# Mutating an antibody Fv against RsfS

The target was the bacterial ribosomal silencing factor RsfS: MAKLTKPRTSKTLASFCAKLTEEKLAHEVLILNLTEIEVSPSDFFVICSCDSDVQINAVVDEILNQCRELGIKKPRVEGIKGGYWVILDFFDLVVHIMHQKAREYYKLEKLWGDAIFSKLSKSRRAVLIPKDELKSILK

The starting Fv, with its heavy chain (HC) and light chain (LC) each numbered sequentially: VH: QVQLVQSGAEVKKPGASVKVSCKAFGYTFKYYSIHWVRQAPGQGLEWVGWIITFFGATNYAQKFQGRVTMTRDTSISTAYMELSRLRSDDTAVYYCARLEVLGSDDDIWGQGTMVTVSS VL: DIQMTQSPSSVSASVGDRVTIACRASESVKDNLNWYQQRPGKAPQLLIYAADNLESGVPSRFSGSGSGTDFTLTINSLQPEDFATYYCQQSLIISGTFGGGTKLEIK

Computed backbone of the complex, before any changes:
């Protein structure tokens, strides 16, 4: 039960949220850096997939709890598509917590395909996604 | 009570543009995508594109790339579709729709907007 | 894009008949296939979602089946209000592709 360090930037906040989604067994977790995109809604996205609305709620609750514990400004929480797609809006970061059917349907990674893509390694560090793997993700 | 209301019929000449509006009532507009689907007289349904109203992100059918622009104004719960460089084969009824794909909410279709392109 | 092929393009049938309409996707859409009913001069209405789930208020004489690439809409014991045009639509991805439609006419 190691305590996470309070993130100080939107980039480290994105990695922090991505780690929390994986701790709640979310899968297909991606970190998108949108800062080089001319018209974008935020600087970073985190996108993850969940198997049920119960798991979605658990991911949301864990992120909110850790924000409270570490003194991180709480995000605005919005439930899109009847809760199959929840967003946490930190202004410079948007966390997308999606049922796997919604993840496949909307395919946000294609919409924002010009972003710089990272994933968490097995050591839980954000690492850039290799070109060949990215090509498969964007297919 | 939940409905999409579209702007009225338009008659245009070839080469002109048309902008159709679609106002949502009775639900939270920014939480649902809007699709645009057209139907030429006596023909089937043809998907034109969609907009994620929350973010304004769009995707268009390849046939319409470069001629269609979809926008929205969340403050008045209204989506827009603009089609430029009109041709006679663009004559159709244009529908906006909130299409359900996950089974939790009903589909909502607008009443349709007839766009006539006369040579 | 995923292409949807519907057959037949039209069918004539009598009240009380059983009618079957086919839809084929150019690639697997799993169970993500919708059926719409459209009456003349009206907007389409969702009939079946996710291949075999009836939309609220749809009579049980309608049923859907299939998965992957091949899907079927069946109407048991046709009623006068069932004479309309029917469309399949893939819902795997948001690009909303429709089949060409099947017009069901009274014999």
């Amino acid at each position: 039960m190691a305590k996470l360090t309070k993130p100080r930037t939107s980039k480290t906040l994105a990695s922090f949220c991505a780690k929390l989604t994986e701790e709640k067994l979310a899968h297909e977790v991606l970190i998108l850096n949108l800062t080089e995109i001319e018209v974008s809604p935020s600087d970073f996205f985190v996108i993850c997939s969940c198997d049920s609305d119960v798991q979605i709620n658990a991911v949301v609750d864990e992120i909110l709890n850790q924000c409270r514990e570490l003194g991180i400004k709480k995000p605005r929480v919005e439930g899109i598509k009847g809760g199959y797609w929840v967003i946490l809006d930190f202004f410079d970061l948007v966390v997308h917590i999606m049922h796997q059917k919604a993840r496949e349907y909307y395919k946000l990674e294609k919409l924002w395909g010009d972003a710089i893509f990272s994933k968490l390694s097995k050591s839980r560090r954000a690492v850039l996604i290799p070109k060949d793997e990215l090509k498969s993700i964007l297919k | 009570q939940v409905q999409l209301v579209q702007s009225g019929a338009e008659v245009k000449k070839p080469g002109a543009s048309v902008k159709v509006s679609c106002k949502a009532f009775g639900y939270t507009f920014k939480y649902y995508s809007i699709h645009w689907v057209r139907q030429a007289p006596g023909q089937g349904l043809e998907w034109v594109g969609w907009i994620i109203t929350f973010f304004g992100a769009t995707n268009y059918a390849q046939k319409f790339q470069g001629r269609v622009t979809m926008t929205r104004d969340t403050s008045i719960s209204t989506a827009y579709m603009e089609l430029s460089r009109l041709r006679s084969d663009d004559t159709a009824v244009y529908y906006c729709a909130r299409l359900e794909v996950l089974g939790s909410d009903d589909d909502i279709w607008g009443q349709g907007t007839m766009v006539t392109v006369s040579s | 894009d995923i292409q949807m092929t519907q057959s037949p393009s039209s069918v004539s049938a009598s009240v009380g008949d059983r009618v079957t309409i086919a839809c084929r996707a150019s690639e697997s859409v799993k169970d993500n296939l919708n059926w719409y009913q459209q009456r003349p001069g009206k907007a389409p209405q969702l009939l079946i979602y996710a291949a075999d789930n009836l939309e609220s208020g749809v009579p049980s004489r309608f049923s859907g089946s299939g998965s992957g690439t091949d899907f079927t809409l069946t109407i048991n014991s046709l009623q006068p209000e069932d004479f309309a045009t029917y469309y399949c639509q893939q819902s795997l991805i948001i690009s909303g592709t429709f089949g060409g439609g099947t017009k069901l006419e009274i014999k």

All structures and binding effects described here were computed, not measured.

## Round 1: HC F54->R and A57->V

With HC F54->R and A57->V, the design ranked far lower than the start. HC F54 had rested against target E78, I80 and I87, while HC A57 grazed target L111 and W112. The mutant could not be placed reliably, so its contacts are unknown, but a charged arginine plausibly suited those isoleucines poorly.

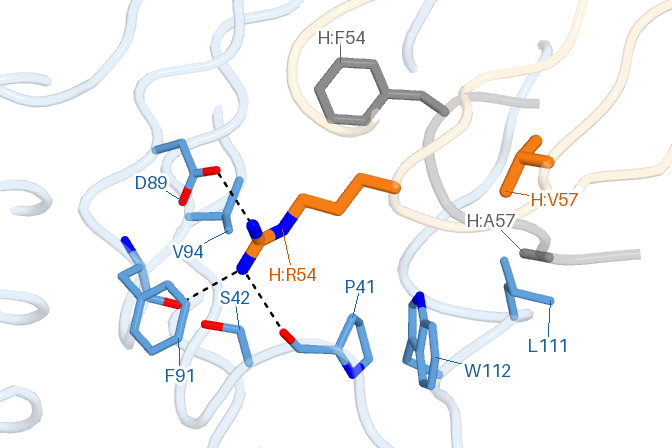
HC F54->R and A57->V (old side chains gray, new orange), with target residues including D89, F91, L111 and W112 in blue. Only one of the repeated predictions is pictured each time, with dashes for its possible hydrogen bonds; some don't hold up in repeat predictions, and the text doesn't count them.

## Round 2: HC S33->D, T58->A and S104->D

Together, HC S33->D, T58->A and S104->D were predicted to boost binding, and this became the running best. In CDR-H1, serine 33 had only brushed target Y106. Aspartate leaned on that tyrosine, hydrogen-bonded to it and formed a salt bridge with target K81.

HC A58 stayed peripheral and HC D104 found no steady partner. That makes HC D33 the likeliest contributor, though it was not tested alone.

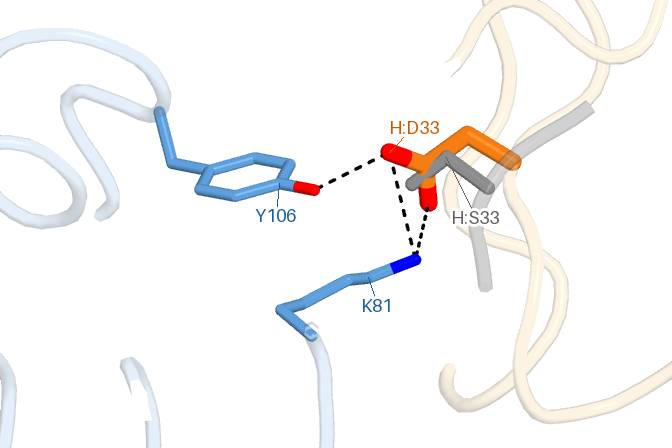
HC S33->D with target K81 and Y106.

## Round 3: LC S91->F and L92->K

LC S91->F and L92->K were expected to hurt and were dropped. In CDR-L3, leucine 92 had lain against target E104, whereas lysine hardly reached it and formed no salt bridge despite the opposite charge. LC position 91 only skimmed target Y105 with either side chain, apparently offering no compensation.

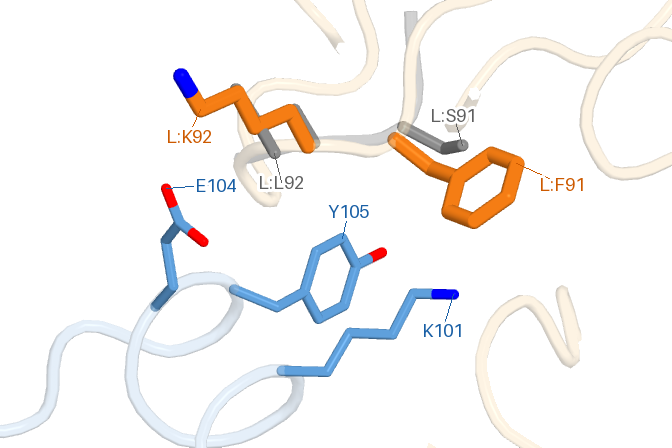
LC S91->F and L92->K with target K101, E104 and Y105.

## Round 4: HC Y31->L and LC I93->T

Pairing HC Y31->L with LC I93->T gave a design that ranked lower than the running best. Leucine preserved the tyrosine's contact with target I80 and backbone hydrogen bond to target K81.

The visible losses were in the light chain. LC T93 remained marginal, but LC K30 and L92 let go of target E104, and LC I94 lost its backbone hydrogen bond to target Y105. This loosening may explain the drop.

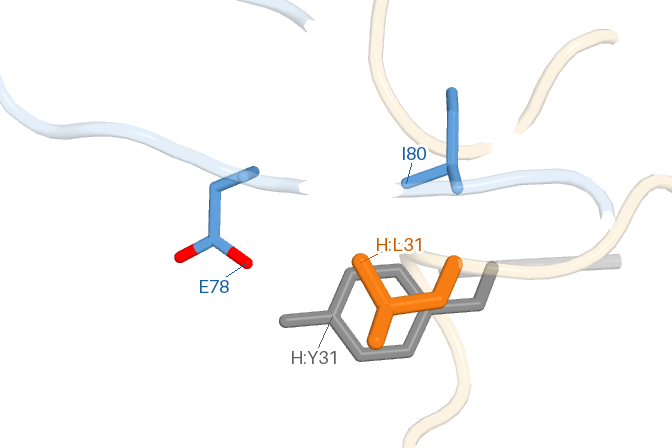
HC Y31->L with target E78 and I80.

## Round 5: HC E100->K and LC I94->G

The variant carrying HC E100->K and LC I94->G was predicted to bind better and became the running best. Glycine gave up the isoleucine's packing against target Y105 and Y106 but kept the backbone hydrogen bond to Y105.

HC W50 shifted from target L111 to Y105, HC F55 reached target I80, and LC I93 met target K107. Removing a branched side chain may have let its neighbours settle. HC position 100 had no stable target contact before or after, although its charge reversal could also have mattered.

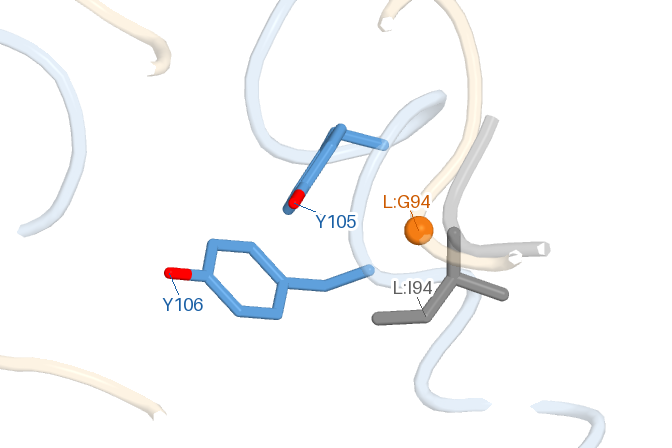
LC I94->G with target Y105 and Y106.

## Round 6: HC F54->M and LC L92->T

HC F54->M and LC L92->T were predicted to diminish binding sharply and were discarded. Methionine still touched target I80 and I87 but no longer E78, and threonine lost the leucine's hold on target E104. A flexible chain may be a poor substitute for a flat ring, though either mutation could have been responsible.

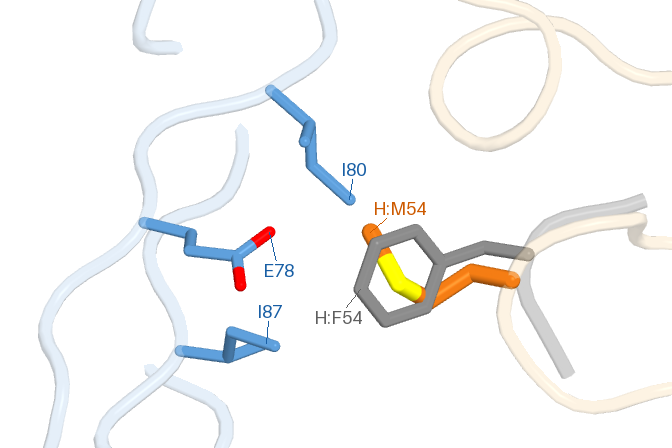
HC F54->M with target E78, I80 and I87.

## Round 7: LC S91->Y and I93->V

After LC S91->Y and I93->V, the ranking was essentially unchanged, so the running best stood. Tyrosine, like serine, merely grazed target Y105. Valine sat against target K107 as isoleucine had, consistent with a conservative swap.

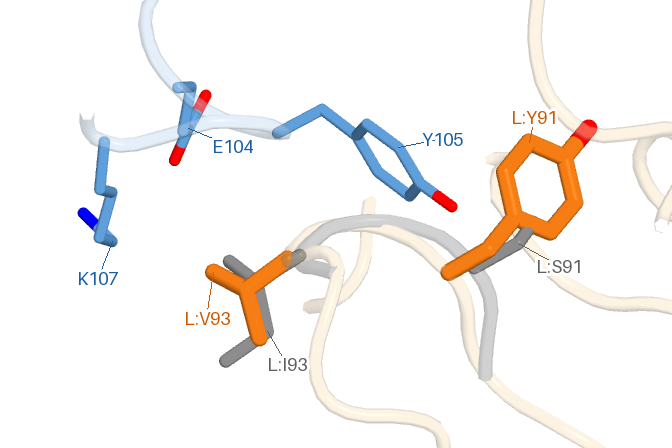
LC S91->Y and I93->V with target E104, Y105 and K107.

## Round 8: HC F54->G and V101->L

The combination of HC F54->G and V101->L ranked far lower and was not kept. Without the ring, HC position 54 lost target I87 and scarcely met E78 and I80, and HC Y31 lost its hydrogen bond to target E78. Leucine 101 in CDR-H3 added target Y106 to the existing Y105 contact, apparently too little to offset the missing ring.

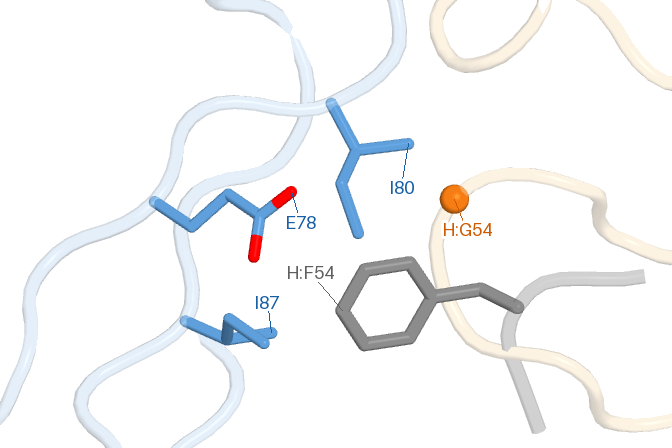
HC F54->G with target E78, I80 and I87.

## Round 9: HC W50->M and A58->L

HC W50->M and A58->L were expected to hurt badly, leaving the running best in place. Tryptophan had pressed against target Y105 and Y106, while methionine made only glancing contact with Y105. HC position 58 stayed at the fringe of target L111, so losing the broad aromatic surface seems the likelier cause.

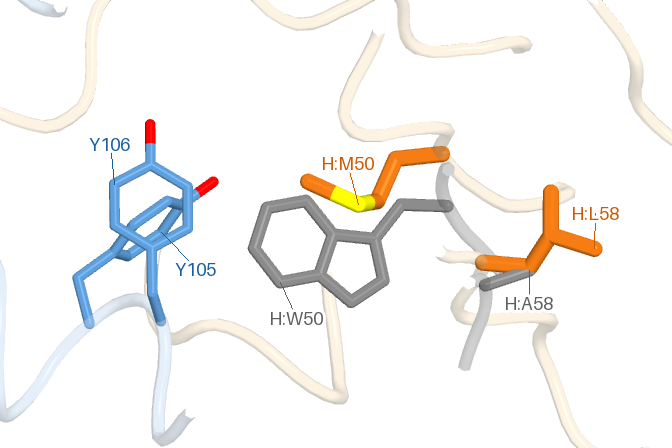
HC W50->M and A58->L with target Y105 and Y106.

## Round 10: HC D33->S and F54->Y

The reversion HC D33->S, combined with HC F54->Y, was predicted to bind much worse and was rejected. Serine surrendered the aspartate's hydrogen bond and close fit with target Y106. Tyrosine retained the phenylalanine's contacts with target E78, I80 and I87. This again suggested that HC D33 mattered, although a cost from the added hydroxyl cannot be excluded.

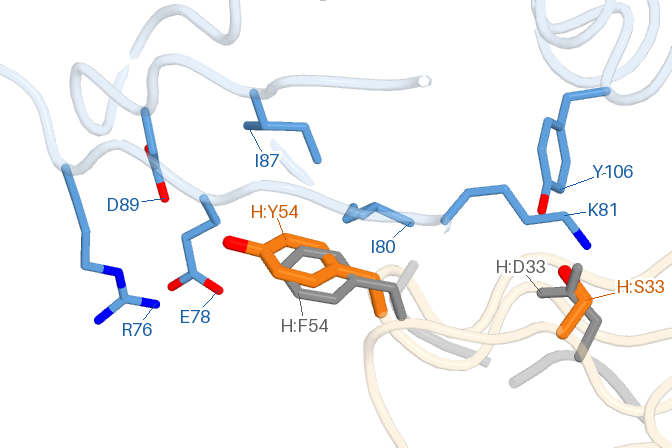
HC D33->S and F54->Y with target residues including E78, I80, K81, I87 and Y106.

## Round 11: HC Y31->S and V101->T

With HC Y31->S and V101->T, the design ranked lower and was set aside. The tyrosine had covered target E78 and I80 and hydrogen-bonded to E78 and K81, whereas little serine barely reached this stretch. Threonine kept the valine's contact with target Y105 and added a hydrogen bond to target K81, which seemingly did not make up the difference.

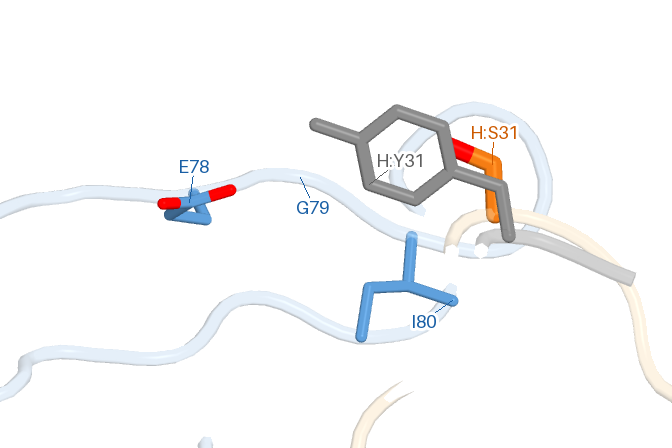
HC Y31->S with target E78, G79 and I80.

## Round 12: HC Y31->K and F55->I

HC Y31->K and F55->I were predicted to diminish binding greatly, and neither was retained. Lysine held on to target I80 and K81 but lost E78, despite their complementary charges. HC F55 had nestled among target P41, I80, W85, H96 and W112, while isoleucine only brushed L108 and W112. That ring-rich pocket probably needs a larger, flatter occupant.

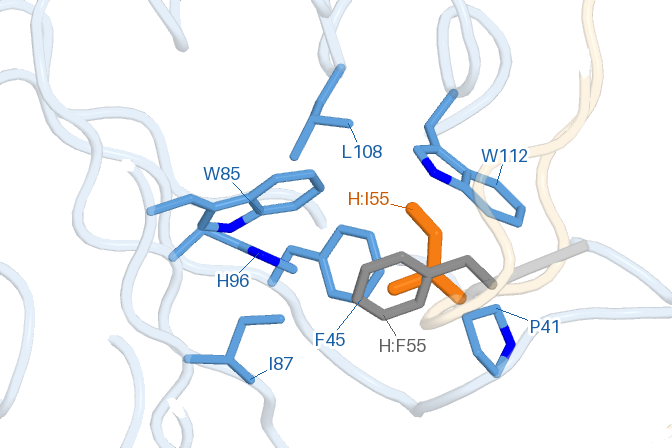
HC F55->I with target residues including P41, W85, H96, L108 and W112.

## Round 13: HC Y31->R, HC L102->W and LC L92->F

The trio of HC Y31->R, HC L102->W and LC L92->F was expected to hurt and was dropped. Tryptophan kept the leucine's contacts with target Y84, K101 and A102 and added Y105, while phenylalanine still lay against target E104. Arginine lost the tyrosine's packing and its hydrogen bonds to target E78 and K81, making it the most plausible liability.

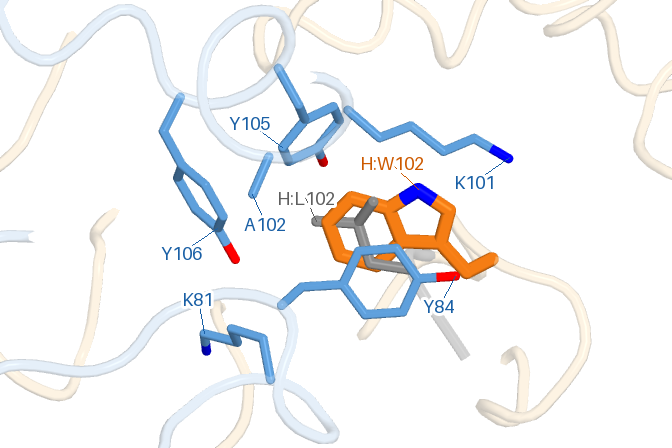
HC L102->W with target residues including Y84, K101, A102 and Y105.

## Round 14: HC I52->L, LC S91->F and LC I93->S

A design with HC I52->L, LC S91->F and LC I93->S ranked about level with the running best and did not replace it. HC L52 added target W85 and W112 to its contacts with Y106 and L111. LC F91 settled against target Y105, and LC S93 traded target K107 for a backbone hydrogen bond to E104.

Meanwhile, HC D33 switched from target Y106 to Y105, and HC Y31 lost its bond to target K81. Gains and losses may have cancelled.

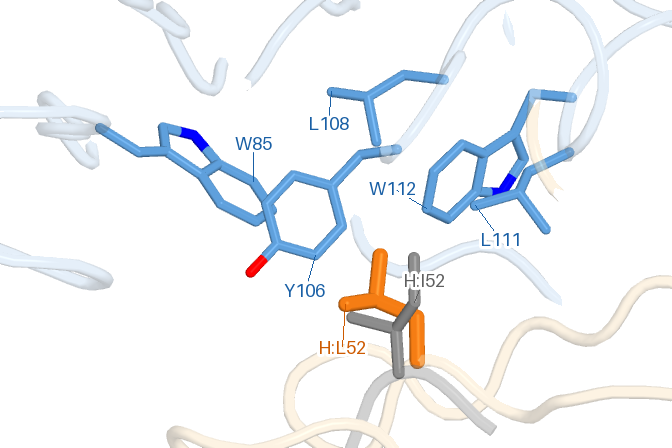
HC I52->L with target W85, Y106, L108, L111 and W112.

## The final design

The overall best came from round 5 and ranked far higher than the start: VH: QVQLVQSGAEVKKPGASVKVSCKAFGYTFKYYDIHWVRQAPGQGLEWVGWIITFFGAANYAQKFQGRVTMTRDTSISTAYMELSRLRSDDTAVYYCARLKVLGDDDDIWGQGTMVTVSS VL: DIQMTQSPSSVSASVGDRVTIACRASESVKDNLNWYQQRPGKAPQLLIYAADNLESGVPSRFSGSGSGTDFTLTINSLQPEDFATYYCQQSLIGSGTFGGGTKLEIK

It carried HC S33->D, T58->A, E100->K and S104->D, plus LC I94->G. In its confidently predicted interface, the salt bridge to target K81 came from HC D104 rather than D33, so both aspartates may have contributed.

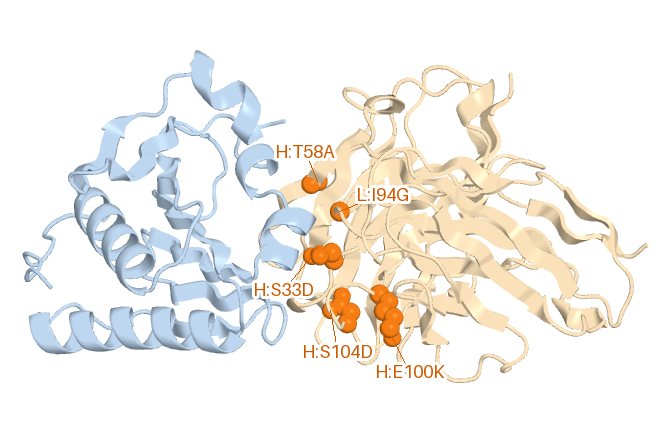
The whole final complex, with the target pale blue, the binder pale orange and side chains that differ from the start as orange spheres.

## What RsfS wants from a binder

The predictions favor an aromatic core from CDR-H2: HC F54 against target E78, I80 and I87, HC F55 in the pocket around target W85 and H96, and HC W50 against target Y105 and Y106.

Around that core, they favor tyrosine at HC 31 for target E78 and I80, aspartates at HC 33 and 104 for target Y106 and K81, and LC K30 and a hydrophobic LC 92 beside target E104. Glycine suffices at LC 94, which bonds through its backbone, while HC 52, LC 91 and LC 93 appear more tolerant.

Because mutations came in groups, these preferences are inferences. They argue against replacing the core aromatics with smaller or non-aromatic side chains, and against trading a well-seated HC Y31 or LC L92 for a positive charge simply because a target glutamate is nearby.